Student: The target is a bacterial ubiquitin-like domain-containing protein, with this sequence: MSDNVIKVRLKEPTGGTNRTVKISGGVPSSKLAPFLARQLKMNMTDEQGQPRSFKISVPDRRSGGRKHYILQPNESLGDAGVEEGDEIRLVMEHIPA

The starting antibody Fv is: VH: QVQLVESGGGLVKPGGSLRLSCAASGFTFSNFWMNWVRQAPGKGLEWVGRIKTKAKSYTTDHAAPVKGRFAISRDDSENTLYLQMNSLKTEDTAVYYCTTDPQGDTGEIQVDKNVWGQGTMVTVSS VL: DIQMTQSPSSLSASVGDRVTITCRAGQSIIDDLNWYQQKPGKAPKLLIYAVLIYMSGVPSRFSGSGSGTDFTLTISSLQREDFATYYCQQFYSLRSFGGGTKVEIK

Computed backbone of the complex, before any changes:
């Protein structure tokens, strides 16, 4: 479907310097988020040994890009209309006990 | 100008030894994991081994066919990577490349330099 | 020490054709697979890191896909400058290359 490659600025959950990365825009966020977390060698469990979940947030077009929203699991960067140079964020979610 | 230049190749008899050098310039050599990769004439690429950075205690790993015979070292003050080859066999005949590893000490997803040398020929023959 | 099986070993295609190169790992390597291009007389060049991360300057006609054990490099519309040998390389456990696929332009 999409062979689009998008150059984006990735912000890690820890808030460090944005990383410029050129990645596929057609991969669902349910696959892309754990992929990025794994390649960045993030801890996949919290200090209590519970699994962490990672999601991707992208600029919300309705706000002119000033606000972000979290992609749905089947949504890709391309589905969300992410453009070259946009900031995307890898976010950790707390899994309720 | 970003560059890797191999040297020290040549003809050596089976059972002999040879030391290859790889001189780096134009980038911060000490930040990169480094590989040796070889290519026999008319054949595909074969990974030989890797050395990590000072932060990773210069840890090395080698491919099975060369383990125990080859040793990788580096001198970060001289921007130089080395390959010591002992107990050479005819099947070690190849062009030897040095190259940066795209993987590093931390997770890497950023588009970075992947630098290769031109290669140096090693021929192991009676 | 993970075996990588690459196919086909060679192919001939015309400019504009879609070319597909496959790579199979002897065990799961998740996403730890790189693609390299090597032109005659030159050192290899990294195209795609970890299946989904593209190096600067790589044309949009190149795409990587797959996970686990089966991976594909696709050139959607072959160009004259794409004449080369392509290698996959796993980095899940140490490193190893596939046998290569030589792409010849008719």
């Amino acid at each position: 479907m999409s062979d689009n490659v998008i150059k984006v600025r990735l912000k890690e959950p820890t808030g460090g310097t944005n990383r410029t990365v050129k990645i596929s825009g057609g991969v669902p966020s349910s696959k892309l988020a754990p992929f990025l977390a794994r390649q960045l060698k993030m801890n996949m469990t919290d200090e209590q040994g519970q699994p962490r979940s990672f999601k991707i947030s992208v600029p919300d077009r309705r706000s002119g890009g000033r606000k972000h929203y979290i992609l749905q699991p089947n949504e890709s960067l391309g589905d969300a209309g992410v453009e070259e140079g946009d900031e995307i964020r890898l976010v950790m979610e707390h899994i309720p006990a | 100008q970003v560059q890797l230049v191999e040297s020290g190749g040549g003809l050596v008899k089976p059972g002999g030894s040879l030391r290859l050098s790889c001189a780096a310039s134009g980038f911060t050599f000490s930040n990169f994991w480094m590989n040796w990769v070889r290519q026999a004439p008319g054949k595909g690429l074969e990974w030989v081994g890797r050395i990590k950075t000072k932060a990773k205690s210069y840890t090395t790993d080698h491919a099975a066919p060369v383990k125990g015979r080859f040793a990788i070292s580096r001198d970060d003050s001289e921007n130089t990577l080395y390959l010591q080859m002992n107990s050479l066999k005819t099947e070690d005949t190849a062009v030897y490349y040095c190259t940066t590893d795209p993987q590093g000490d931390t997770g890497e997803i950023q588009v970075d330099k992947n630098v290769w040398g031109q290669g140096t020929m090693v021929t192991v023959s009676s | 020490d993970i075996q990588m099986t690459q196919s086909p070993s060679s192919l001939s295609a015309s400019v504009g054709d879609r070319v597909t190169i496959t790579c199979r790992a002897g065990q799961s390597i998740i996403d730890d697979l790189n693609w390299y291009q090597q032109k005659p007389g030159k050192a290899p060049k990294l195209l795609i890191y970890a299946v989904l991360i593209y190096m600067s300057g790589v044309p949009s006609r190149f795409s990587g896909s797959g996970s686990g054990t089966d991976f594909t490099l696709t050139i959607s519309s072959l160009q004259r400058e794409d004449f080369a040998t392509y290698y996959c390389q796993q980095f899940y456990s140490l490193r190893s290359f596939g046998g290569g696929t030589k792409v010849e332009i008719k």

Tutor: Every structure and every effect on binding here is a computed prediction, not a measurement.

Student: Numbering each chain sequentially, does heavy D105E reduce binding to the target?

Tutor: Yes, it is predicted to reduce it sharply. Heavy D105, in CDR-H3, only grazes target K41. Glutamate keeps the charge and adds one methylene, yet the mutant cannot be placed reliably on the target. So faint a contact does not explain so large a loss.

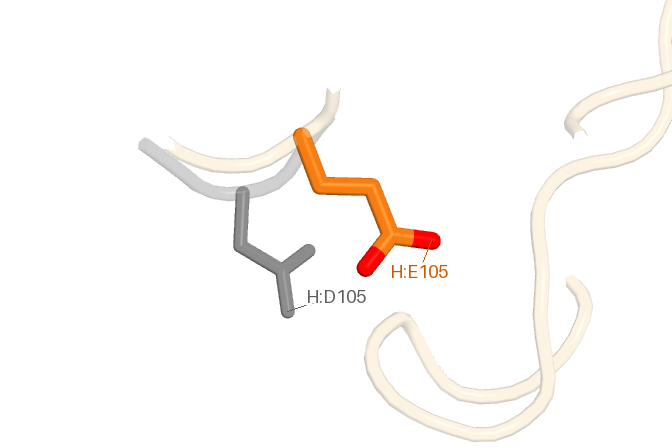
Heavy D105E, with the old side chain gray and the new one orange; target residues, blue in close-ups, are too distant to appear here. Only one of the repeated predictions is pictured each time, with dashes for its possible hydrogen bonds; a bond that most other predictions lack is treated as absent in the text.

Student: How would you describe the impact of heavy G107N on binding?

Tutor: Strongly negative, by the prediction. The backbone of heavy G107 in CDR-H3 hydrogen-bonds to target R19, and with asparagine no dependable pose emerges. Glycine allows tight spacing and unusual backbone angles, which the loop may need here.

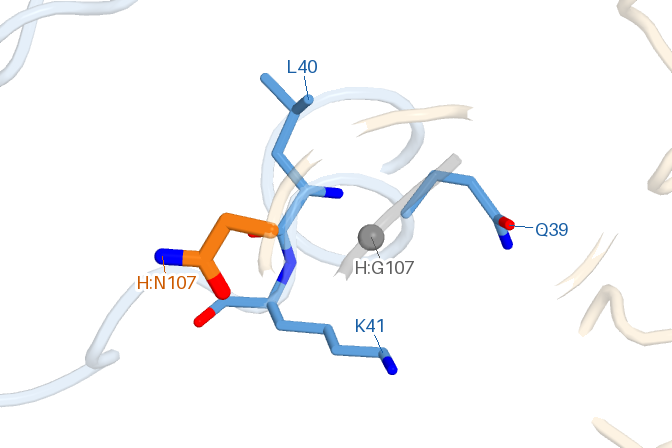
Heavy G107N beside target Q39, L40 and K41.

Student: Classify the effect of heavy Q110F/light I30D on affinity: enhancing, neutral or detrimental?

Tutor: Detrimental, with a large predicted loss. Heavy Q110 in CDR-H3 rests against target R19 and T20, and light I30 in CDR-L1 against target R38. The mutant's placement is uncertain, so no new salt bridge to that arginine can be assumed, and neither mutation can be singled out.

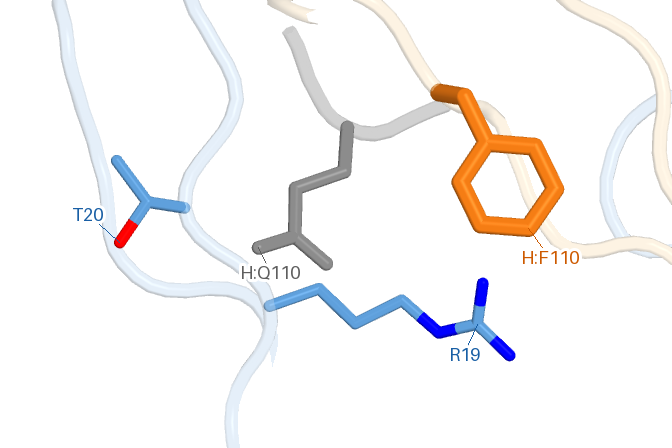
Heavy Q110F laid onto the earlier pose, near target R19 and T20.

Student: Does light D31S/L52A reduce binding?

Tutor: Yes, predicted binding falls steeply. Light D31 in CDR-L1 touches target F35. Light L52 in CDR-L2 covers target V27 and F35 and shares a backbone hydrogen bond with target S24. The mutant has no convincing pose. Shortening both side chains plausibly removes packing around the target's phenyl ring, though their separate costs are unknown.

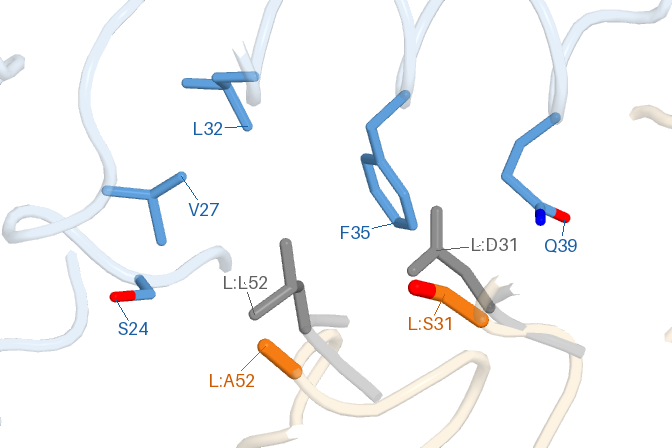
Light D31S/L52A laid onto the earlier pose, with target S24, V27, L32, F35 and Q39.

Student: What is the impact of light D32F/Y49P?

Tutor: It is expected to be very negative. Light D32 in CDR-L1 forms a salt bridge with target R38 and a hydrogen bond to target Q39, which the framework residue light Y49 just brushes. No reliable complex remains. Phenylalanine cannot make those polar bonds, and proline could distort the backbone leading into CDR-L2, so either may be responsible.

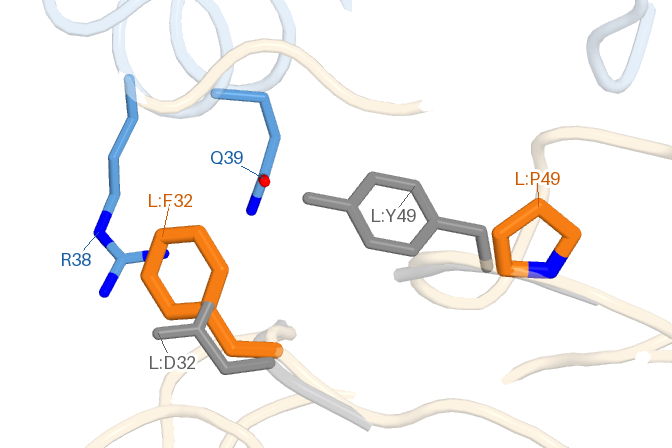
Light D32F/Y49P laid onto the earlier pose, with target R38 and Q39.

Student: Is light D31F/I53V enhancing, neutral or detrimental?

Tutor: Severely detrimental to modelled binding. Light D31 and light I53, in CDR-L2, both lie against target F35, and the isoleucine also reaches target V21. The mutations add bulk at one contact and trim another, leaving the pose unresolved. This pair alone cannot tell us which matters more.

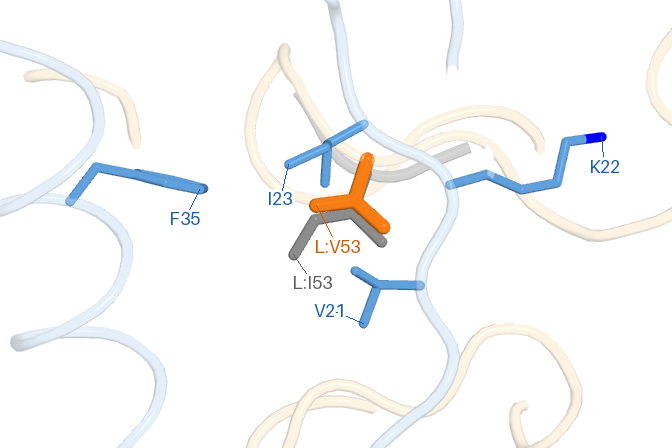
Light I53V near target V21, K22, I23 and F35.

Student: Does heavy I109Y reduce binding?

Tutor: Yes, the predicted reduction is large. Heavy I109 in CDR-H3 nestles among target L10, V21, Q39 and L40, a mostly hydrophobic patch. Tyrosine yields no trustworthy pose. Its shape or its hydroxyl, which is costly to bury without a partner, may suit the patch poorly.

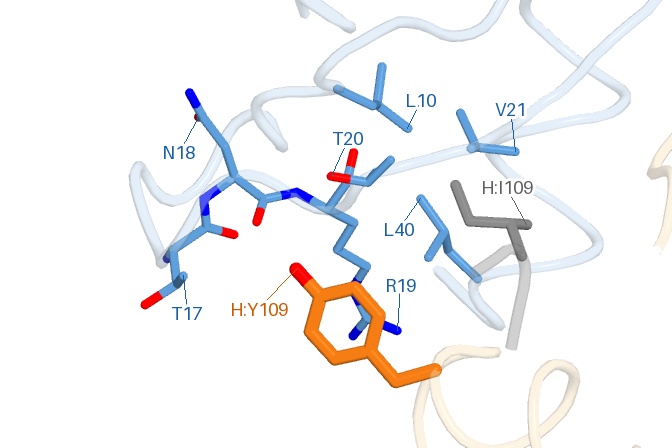
Heavy I109Y laid onto the earlier pose, among target residues including L10, R19, V21 and L40.

Student: How would you describe light I53V on its own?

Tutor: Negative for predicted binding. Valine is one carbon shorter and probably fills the space by target V21 and F35 less well, although the pose is too uncertain to show it. The loss is smaller than with light D31F/I53V, suggesting that light D31F does additional harm in that pair. The starting sequence is still the working design.

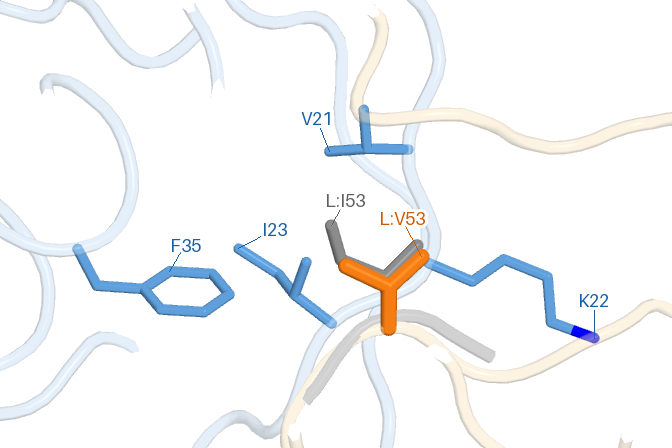
Light I53V alone, with target V21, K22, I23 and F35.

Student: How would you classify heavy E108Q?

Tutor: Enhancing, by the prediction, and it enters the working design. Heavy E108 in CDR-H3 pairs its backbone with that of target Q39, whereas the glutamine only skims target R19 and Q39. The contacts therefore do not account for the gain. Removing the charge might lower the cost of shedding water at the interface.

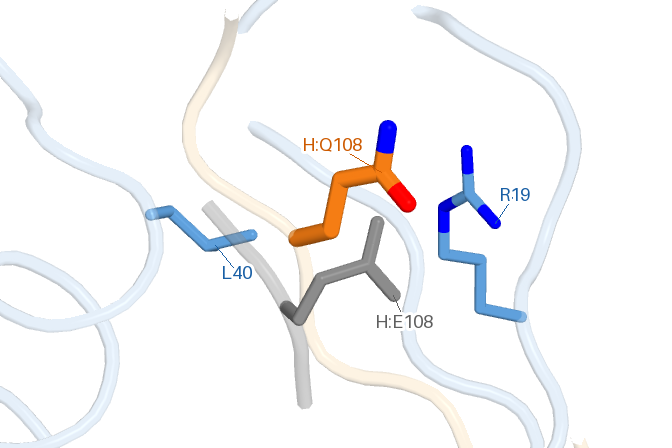
Heavy E108Q near target R19 and L40.

Student: Does adding heavy T106E reduce binding?

Tutor: Yes, it reduces computed binding, so threonine stays. Heavy T106 in CDR-H3 hardly meets target K41, while glutamate lies against it. Opposite charges look attractive, but no salt bridge appears, and the extra contact may not repay the cost of confining a flexible, charged side chain.

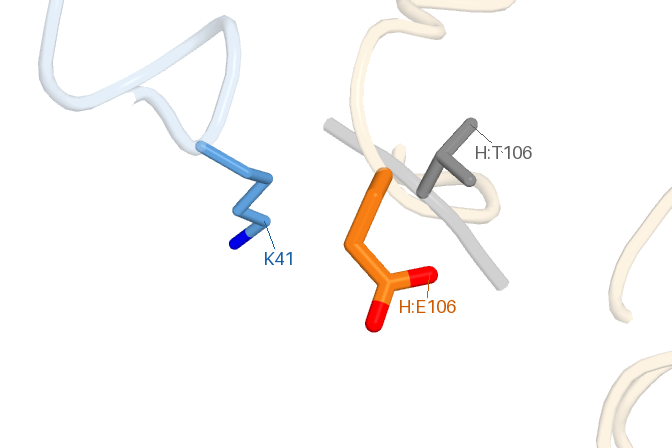
Heavy T106E beside target K41.

Student: What impact does light L52Q have?

Tutor: A strongly negative one is predicted. Light L52 sits on target V27 and F35, and the glutamine mutant finds no clear binding mode. Glutamine is similar in size but polar, which suggests that this surface needs hydrophobic cover.

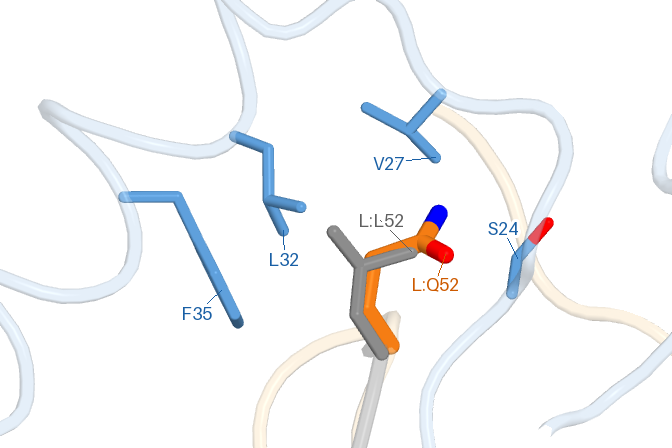
Light L52Q with target S24, V27, L32 and F35.

Student: Classify heavy I109W: enhancing, neutral or detrimental?

Tutor: Enhancing for predicted affinity, so it joins heavy E108Q in the working design. Tryptophan keeps isoleucine's contacts with target V21, Q39 and L40, gives up target L10, and adds a hydrogen bond to the backbone of target Q39. The indole offers a broad nonpolar face and an NH donor, perhaps in a geometry that tyrosine cannot match.

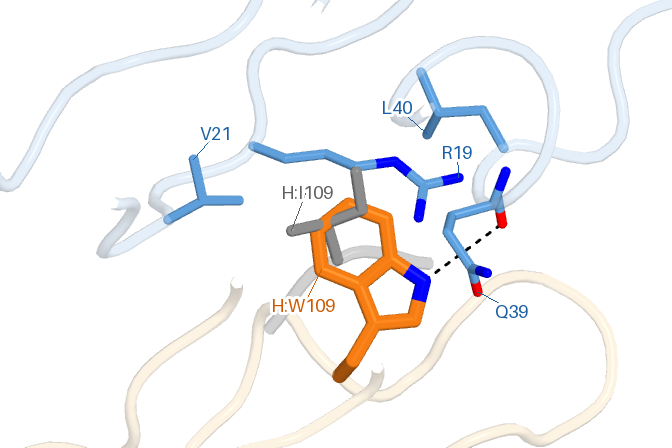
Heavy I109W, with the old binder laid onto the new pose, beside target R19, V21, Q39 and L40.

Student: Does heavy N31D/light L94G reduce binding?

Tutor: No, it is predicted to increase it, and both mutations are carried forward. Neither heavy position 31 in CDR-H1 nor light position 94 in CDR-L3 holds a lasting contact with the target, before or after. An indirect effect through charge or loop shape is possible, but the contacts give no explanation and neither mutation can take the credit.

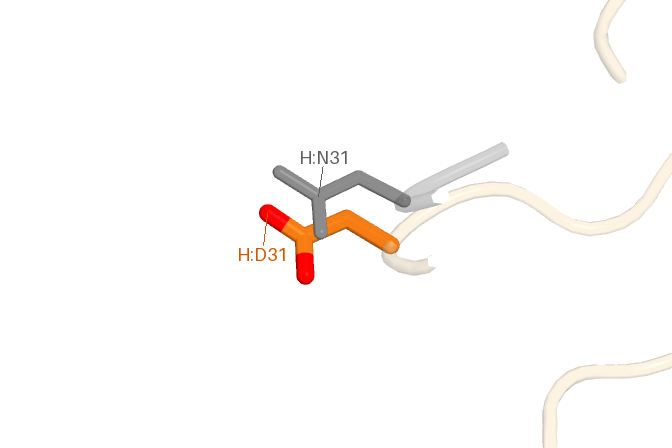
Heavy N31D, with no target residue near enough to draw.

Student: How would you describe the impact of heavy W109M/light Y54M?

Tutor: Very negative, as modelled. Heavy W109 lies on target V21, Q39 and L40. Light Y54 in CDR-L2 contacts target V5, K22 and I23 and pairs backbone to backbone with that lysine, in a target strand. With two methionines there is no credible pose. Flexible chains may replace broad rings poorly, but the two effects cannot be separated.

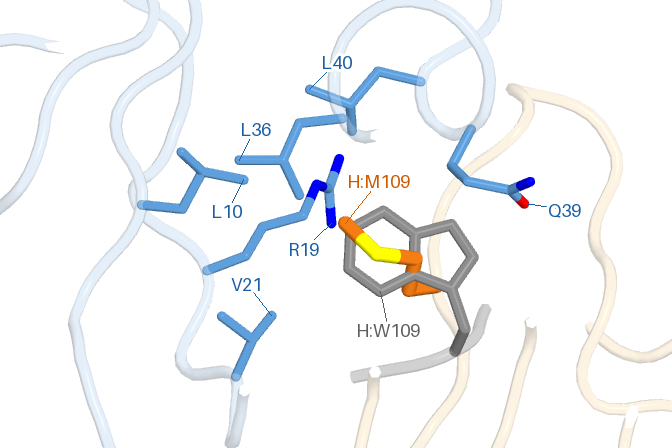
Heavy W109M among target L10, R19, V21, L36, Q39 and L40.

Student: And how would you classify heavy W109F?

Tutor: Detrimental to predicted affinity, so tryptophan stays. Phenylalanine touches the same target residues, V21, Q39 and L40. Its smaller ring presumably covers them less fully, and it has no hydrogen-bond donor. Together with the tyrosine mutant, this suggests that being aromatic is not enough.

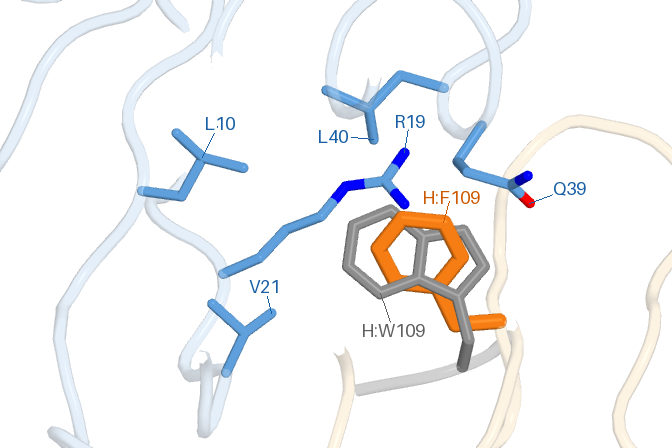
Heavy W109F with target L10, R19, V21, Q39 and L40.

Student: Does heavy Q103P/T106G reduce binding?

Tutor: Yes, expected binding drops, and the pair is left out. Heavy position 103 grazes target K41 either way. Heavy T106 now has a backbone hydrogen bond to target R19, which glycine preserves, and light I53 even gains contact with target I23. These contacts leave the loss unexplained, though proline and glycine could each change the shapes CDR-H3 prefers.

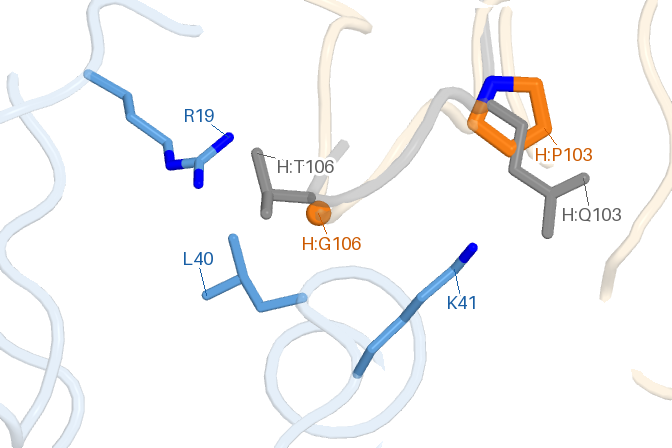
Heavy Q103P/T106G near target R19, L40 and K41.

Student: What is the impact of heavy Q110H/light M55G?

Tutor: Positive, the prediction says, and both enter the working design. Heavy Q110 leans on target R19, while histidine has no stable contact. Light M55 in CDR-L2 scarcely reaches target K22, but glycine hydrogen-bonds to it through its backbone, as light S56 now does too. Heavy W109 gains contact with target R19, and heavy T106 trades its bond to that arginine for packing against target K41. Glycine may let CDR-L2 settle closer to the strand, but neither mutation is seen alone.

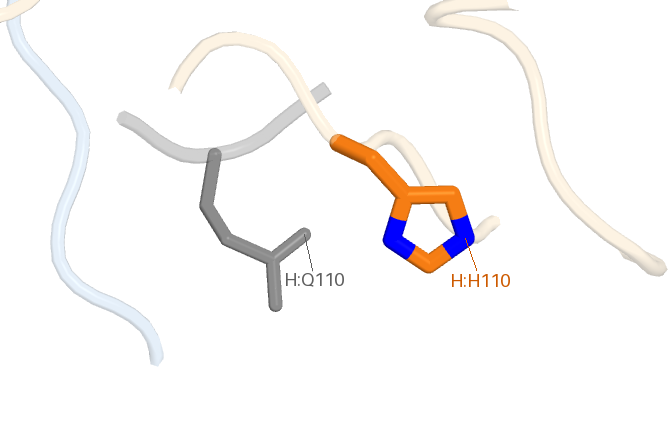
Heavy Q110H, with the old binder laid onto the new pose and no target residue close enough to show.

Student: Is light Y49D/L52Y enhancing, neutral or detrimental?

Tutor: Detrimental to computed affinity, so neither is kept. Light Y49D loses a faint touch on target Q39. Light Y52 retains leucine's contacts with target V27 and F35, adding packing and a backbone hydrogen bond with target S24. Light I53 gains target I23, and the backbone of heavy G104 bonds to target K41 as heavy T106 loses its contact there. The added contacts bring no net benefit, and the cost could lie with either mutation.

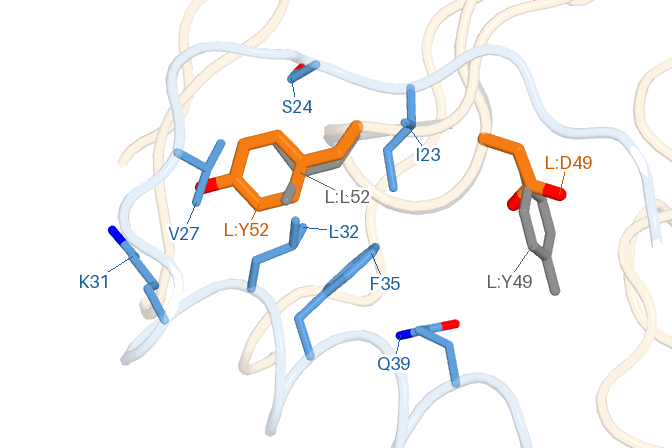
Light Y49D/L52Y among target residues including S24, V27, F35 and Q39.

Student: Which design is best overall?

Tutor: The one carrying heavy N31D/E108Q/I109W/Q110H and light M55G/L94G. Its predicted binding is far better than the starting design's, and its interface is modelled with confidence. Its sequence is: VH: QVQLVESGGGLVKPGGSLRLSCAASGFTFSDFWMNWVRQAPGKGLEWVGRIKTKAKSYTTDHAAPVKGRFAISRDDSENTLYLQMNSLKTEDTAVYYCTTDPQGDTGQWHVDKNVWGQGTMVTVSS VL: DIQMTQSPSSLSASVGDRVTITCRAGQSIIDDLNWYQQKPGKAPKLLIYAVLIYGSGVPSRFSGSGSGTDFTLTISSLQREDFATYYCQQFYSGRSFGGGTKVEIK

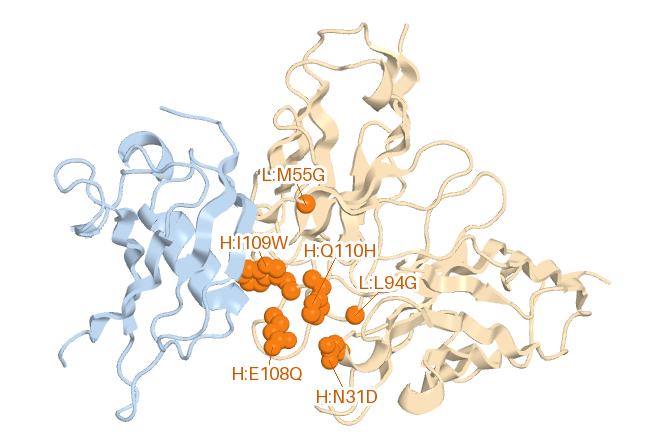
The final complex, with the target pale blue, the binder pale orange and the side chains that differ from the start as orange spheres.

Student: What does this target want from a binder?

Tutor: The predictions favor tryptophan at heavy 109, against target R19, Q39 and L40. Around it, they favor glycine at heavy 107, whose backbone bonds to target R19, threonine at heavy 106 by target K41, aspartate at heavy 105 and neutral glutamine at heavy 108.

Along the target helix, they favor hydrophobic cover for target F35 from light A50, L52 and I53, with light D31 alongside. The best design also keeps light I30 against target R38, and the acidic light D32 bonded to target R38 and Q39. At the target strand, it keeps the ring of light Y54 on target V5, K22 and I23, while the backbones of light Y54, G55, S56 and V58 all hydrogen-bond to target K22.

The predictions argue against polar glutamine at light 52, a shorter side chain at light 53, tyrosine or phenylalanine at heavy 109, asparagine at heavy 107, and glutamate at heavy 105, 106 or 108. Replacing light I30, D31, D32 or Y54 also looks risky, though that evidence comes only from paired mutations.